# Minibinder variants against bacterial phosphoribosylpyrophosphate synthetase

Target, bacterial phosphoribosylpyrophosphate synthetase: MILSQSNTLTEDIAAARVAGFTSDFMYRDGRLLCRTNDRWYQIKDLTLIEYCRHEGMNDPSDSSILFLIETNDSIKGCLTSAYGKDADTDLIDFVMSLEKKEK

Starting binder: MLSKKERRRKMFRKLFKYVLMLYQTYGGDIDMVLKVIKRFARKNGYSEKDIKIFVEFFRKFLKEHGGNKEIEENPEEYLKKYEKEFEKLVKEYQ

Co-folded model of the target and the binder:
Amino acid sequence: MILSQSNTLTEDIAAARVAGFTSDFMYRDGRLLCRTNDRWYQIKDLTLIEYCRHEGMNDPSDSSILFLIETNDSIKGCLTSAYGKDADTDLIDFVMSLEKKEK
Amino acid sequence: MLSKKERRRKMFRKLFKYVLMLYQTYGGDIDMVLKVIKRFARKNGYSEKDIKIFVEFFRKFLKEHGGNKEIEENPEEYLKKYEKEFEKLVKEYQ
């Protein structure tokens, strides 16, 4: 396990980078953009490696979830999303469509 | 090529692998998780009858097992057990 709910979001991003998840992903319209290499990836190209929720300091609705994702061409990176009442349901549906790494 | 039963099992397995991630994502709000499950199944073309069965199963599952890290981290080890329970529920819907 790279991520921990005992860590802050910043600490987990740093841990992810140490583990090789150094790219930044952005979700757009059913695809992921890797902002590090400007490549687009589809569902079939992606594997969900790990995830962890981080609560907002003053308001639980300001919480976020960090996803660690690996591409089929071996790019490893981070994707963040708000969750709770403000969560992007389209993004969550997208993540549910990925292959999930087992243990 | 999949029968209706096989399609239902395929969606059940996908949902089972993700349901506890969703529970963590929505801070233990079971109703929000069930809304996501409905939307996802509907978007993937499953019938309202199937969706009602998924919702009934996962409401009970989340009440009993929400926050269970062993199942969340190892869903394949529990899948056969809960697939059997899901199939029992399917039979109750005729």

Every structure and binding effect described here is a computational prediction, not a measurement.

## 1. Y18->Q

With Y18->Q in helix 1, the binder is predicted to underperform the starting sequence, which serves as the template. Binder Y18 rests against target L48, V95, M96 and K100 and hydrogen-bonds to the backbone of V95 and L98. The glutamine design cannot be placed reliably on the target, possibly because a flexible amide substitutes poorly for a ring on this largely nonpolar patch. Y18 stays.

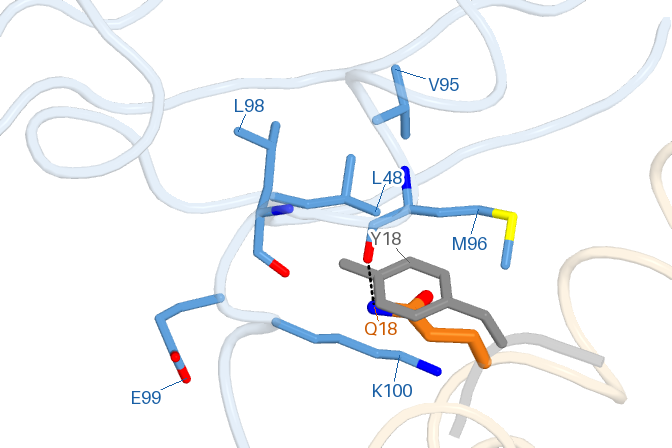
Y18->Q, with the old side chain in gray, the new one in orange, and target L48, V95, M96, L98, E99 and K100 in blue. Only one of the repeated predictions is pictured each time, with dashes for its possible hydrogen bonds; some don't hold up in repeat predictions, and the text doesn't count them.

## 2. K17->R and E64->K

Computed scoring places K17->R with E64->K about level with the template. Binder K17 only grazes target K100 and E102, R17 grazes K100, and position 64 makes no lasting contact in either form. Binder R39 loses its hydrogen bond to the target T89 backbone at no evident cost. Both replacements appear peripheral, and neither is kept.

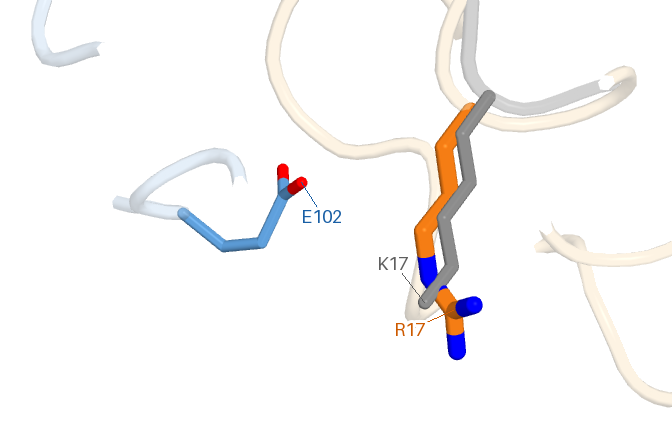
K17->R, shown with target E102.

## 3. M21->Y

When M21->Y enters the binder, predicted affinity falls sharply. Binder M21, on helix 1, lies against target Y51 and V95, whereas the tyrosine design has no dependable binding mode. A site that accepts a slender, flexible methionine may lack room for a rigid ring. The template keeps M21.

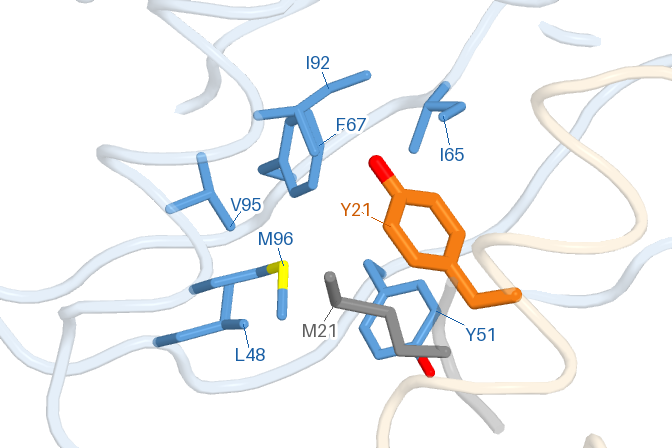
M21->Y among target L48, Y51, I65, F67, I92, V95 and M96.

## 4. Y18->M

Assessed computationally, the Y18->M binder underperforms the template by a wide margin. No trustworthy arrangement emerges to replace the tyrosine's contacts around target V95 and M96. Since methionine is nonpolar, the result suggests that hydrophobicity alone is insufficient here and that shape matters. The replacement is discarded.

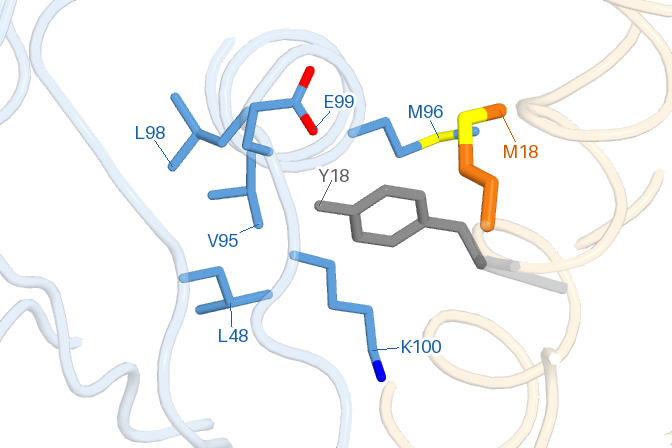
Y18->M laid onto the template's pose, with target L48, V95, M96, L98, E99 and K100.

## 5. K69->M

Scoring of K69->M against the target predicts binding about equal to the template's. Either side chain, on helix 4, merely brushes target Q5. Elsewhere, binder T25 gains a backbone hydrogen bond with target G84, while binder M21 loses contact with target V95 and binder Q24 with target Y51 and R53. These shifts may offset one another, and the template is unchanged.

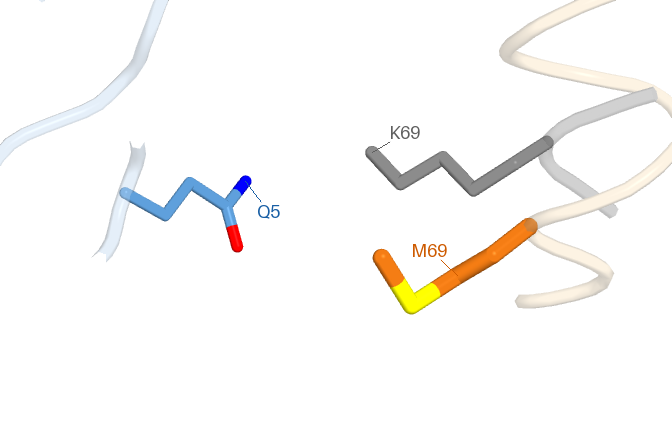
K69->M beside target Q5.

## 6. Y26->W and R39->Y

With Y26->W and R39->Y introduced together, modelled affinity drops steeply. In the template, binder Y26 touches target A87, and binder R39 contacts target T89 and forms a salt bridge with D93. The new design's placement is uncertain. Added bulk at 26 or lost charge at 39 could be responsible, but the two cannot be separated. Neither is carried forward.

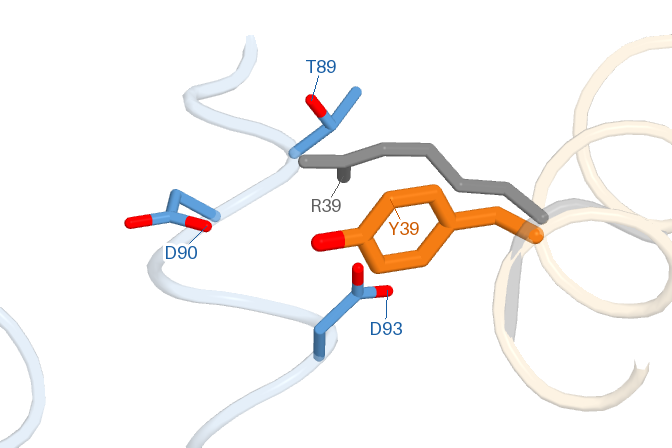
R39->Y laid onto the template's pose, with target T89, D90 and D93.

## 7. E72->Q

The binder carrying E72->Q is predicted to perform far below the template. Binder E72, on helix 4, leans on target Y51 and hydrogen-bonds to it, while the glutamine design yields no reliable complex. The two side chains are similar in size, so the carboxylate probably matters, perhaps as a stronger acceptor for the tyrosine hydroxyl. E72 is retained.

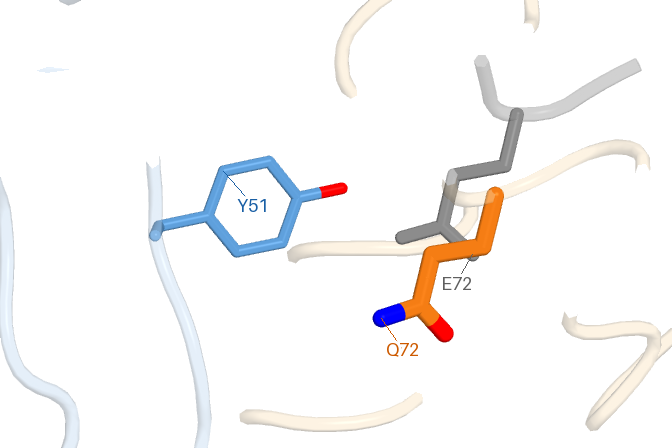
E72->Q beside target Y51.

## 8. Q24->I and K43->F

The calculations place Q24->I with K43->F far below the template. Binder Q24 touches target Y51 and hydrogen-bonds to the R53 backbone, and binder K43 forms salt bridges with target D90 and D93. Nonpolar side chains cannot supply those polar bonds, which may explain why no convincing bound structure results. The loss cannot be assigned to either replacement alone, and both are dropped.

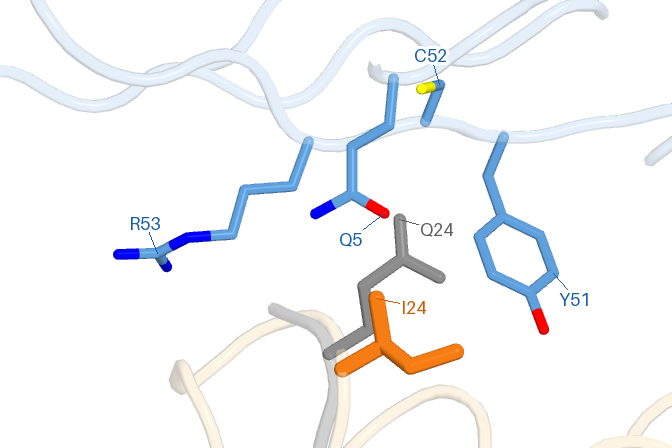
Q24->I with target Q5, Y51, C52 and R53.

## 9. Y18->H

When Y18->H is introduced, predicted affinity roughly holds. Of the tyrosine's contacts, binder H18 preserves packing with target M96 and a hydrogen bond to the L98 backbone. Binder K14 and R39 lose hydrogen bonds to target M96 and T89, respectively, while the binder E72 backbone gains one to target K100. Histidine's advantage over glutamine and methionine suggests that a flat aromatic ring suits this site. The template keeps Y18.

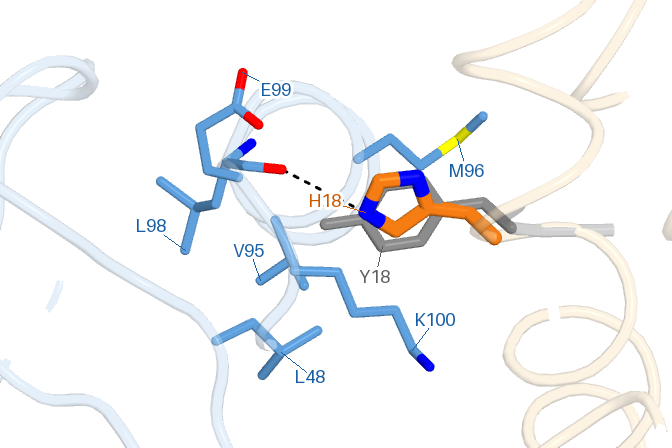
Y18->H with target L48, V95, M96, L98, E99 and K100.

## 10. E77->D

Assessed in the model, the E77->D binder performs much like the template. Neither acid at this helix 5 position engages the target consistently, so shortening the side chain plausibly matters little. Binder Q24 loses its packing with target Y51, and binder R39 its hydrogen bond to target T89, without a clear penalty. The replacement is not adopted.

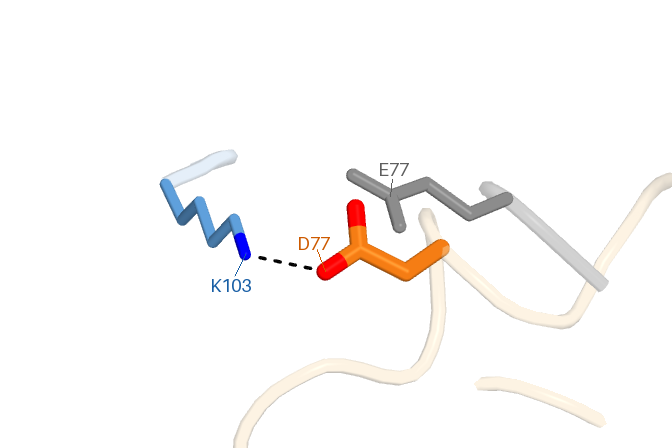
E77->D, shown with target K103.

## 11. T25->I

Computed scoring puts T25->I far above the template. Binder T25, on helix 1, touches only target I65. I25 reaches both I65 and F67, and its backbone hydrogen-bonds to target R53. Isoleucine keeps threonine's branching but trades the hydroxyl for more hydrocarbon, which likely suits the two nonpolar strand residues. This design becomes the template.

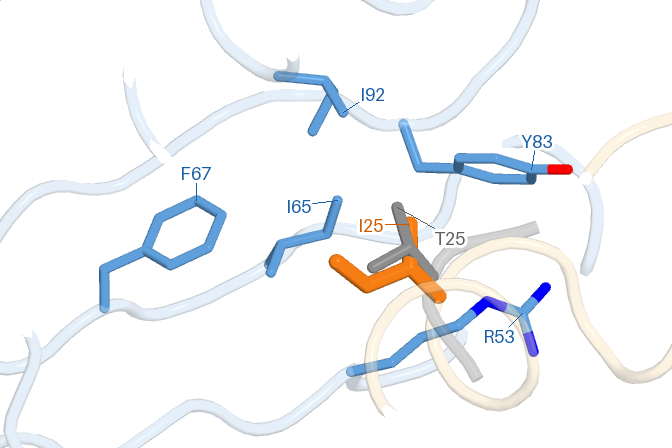
T25->I with target R53, I65, F67, Y83 and I92.

## 12. E76->Y

With E76->Y in the binder, expected affinity stays about the same. Binder E76 lies against target E102, bringing two negative charges together. Tyrosine keeps the contact and removes the like-charge pairing, so the repulsion seems to cost little, perhaps because water screens it at this target loop. E76 remains.

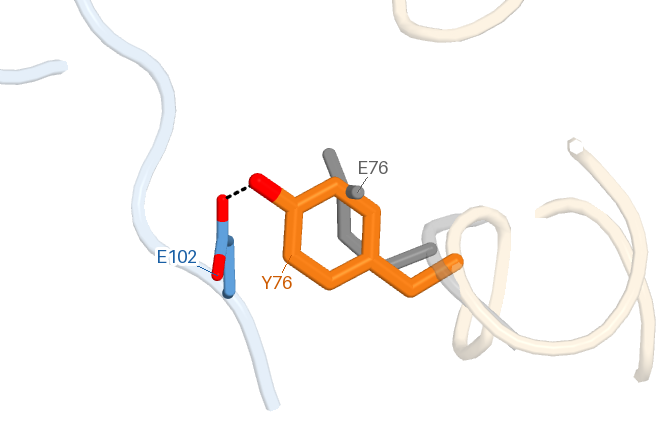
E76->Y beside target E102.

## 13. Y18->F

The Y18->F binder is predicted to outperform the template. Binder F18 retains the packing against target L48, V95, M96 and K100 but gives up the hydrogen bonds to the V95 and L98 backbone. The ring thus appears to be the useful feature, and the hydroxyl's bonds may not repay the cost of removing it from water. F18 joins I25 in the template.

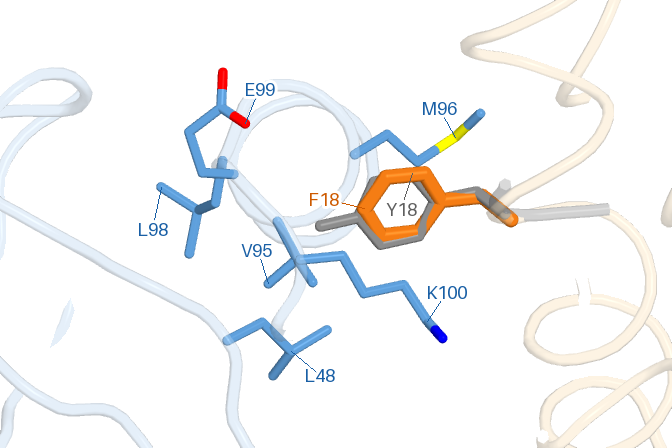
Y18->F with target L48, V95, M96, L98, E99 and K100.

## 14. Q24->M

Scoring of the modelled Q24->M complex places it below the template. Binder Q24 touches target Q5 and Y51 and hydrogen-bonds to the R53 backbone. M24 lies against Y51 and R53 and bonds to R53 only through its own backbone, while binder I25 loses contact with target F67. The amide may help seat this end of helix 1, and Q24 is kept.

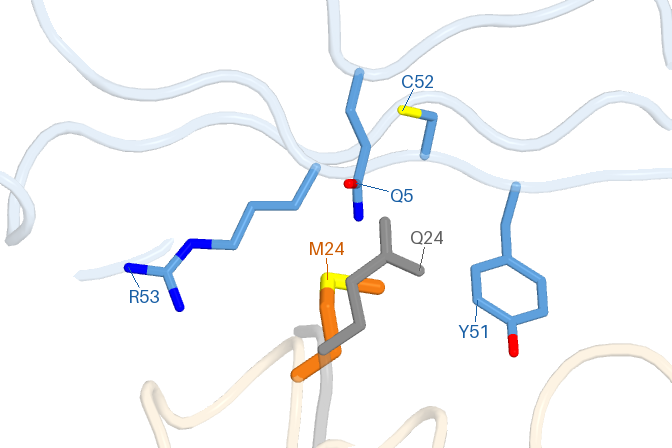
Q24->M with target Q5, Y51, C52 and R53.

## 15. L22->P

When L22->P is introduced, computed affinity falls greatly. Binder L22 sits against target M96, whereas proline makes no persistent contact. New packing between binder K14 and target S97 does not appear to compensate. Proline also lacks a backbone amide hydrogen and may distort helix 1, which carries much of the interface. L22 stays.

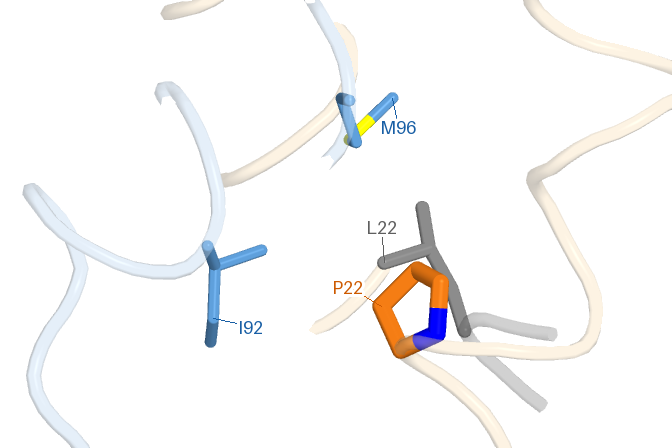
L22->P with target I92 and M96.

## 16. K14->R and G27->E

Assessed with both K14->R and G27->E, the binder outperforms the template in the predictions. Binder R14 keeps the lysine's hydrogen bonds to the target M96 and L98 backbone, adds packing and a hydrogen bond at S97, and forms a salt bridge with E99. In a binder loop, G27 scarcely reaches target R53, whereas E27 forms salt bridges with target R53 and K85, despite the nearby negative charge of target E55. Better charge pairing at either site could explain the gain. Both replacements enter the template.

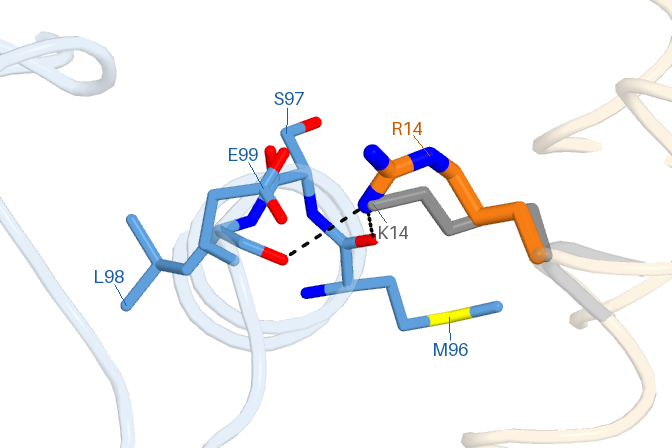
K14->R with target M96, S97, L98 and E99.

## 17. F18->I and L20->M

Computed scoring places F18->I with L20->M far below the template. Binder I18 still touches target M96 and K100 but loses V95, while position 20 only skims target Y51 in either form. Binder R14 loses its bonds to target M96, L98 and E99, although binder I25 and V36 gain contacts with target I92 and M96, respectively. Loss of the ring would fit the other results at position 18, but an effect of M20 cannot be excluded. Neither replacement is kept.

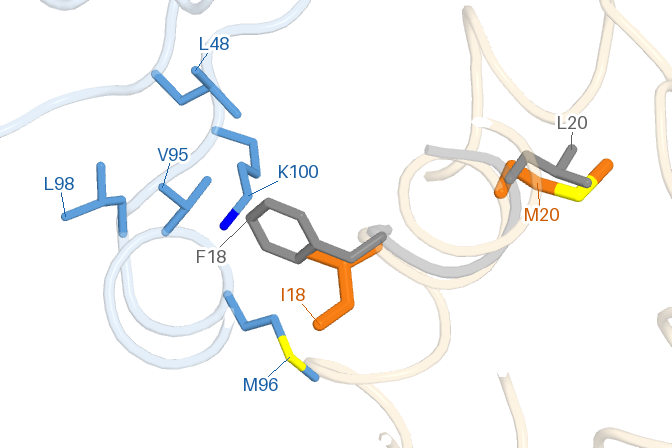
F18->I and L20->M with target L48, V95, M96, L98 and K100.

## Final design and target preferences

Design 16 is the best overall. It carries K14->R, Y18->F, T25->I and G27->E and is predicted to bind far better than the start, with a confidently modelled interface.

Final binder: MLSKKERRRKMFRRLFKFVLMLYQIYEGDIDMVLKVIKRFARKNGYSEKDIKIFVEFFRKFLKEHGGNKEIEENPEEYLKKYEKEFEKLVKEYQ

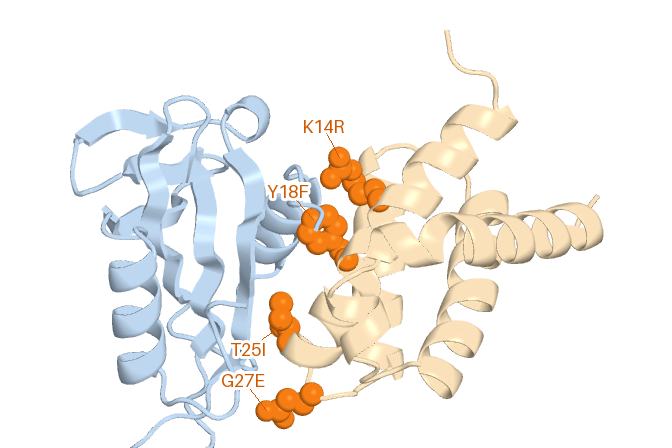
The whole final complex, with the target in pale blue, the binder in pale orange and the side chains that differ from the start as orange spheres.

The predictions favor a nonpolar face on binder helix 1. It has an aromatic ring at 18, preferably phenylalanine, against target V95, M96 and K100; methionine at 21 against target Y51 and V95; and leucine at 22 against target M96. Isoleucine at 25, against target I65, gives the largest predicted gain from a single replacement.

Around this face, the predictions favor matched polar groups. Binder Q24 bonds to the target R53 backbone, binder E72 bonds to target Y51, and the positive binder residues R39 and K43 flank F40 at target D93. Binder R14, facing target E99, and binder E27, facing target R53 and K85, are supported only as a pair. The replacements tried at binder positions 17, 64, 69, 76 and 77 make little difference.

In the binder, the predictions argue against nonaromatic residues at 18, tyrosine at 21, proline at 22, nonpolar residues at 24 and a neutral amide at 72. They also caution against aromatic residues in place of the charges at 39 and 43, although each of those replacements is tested only alongside another.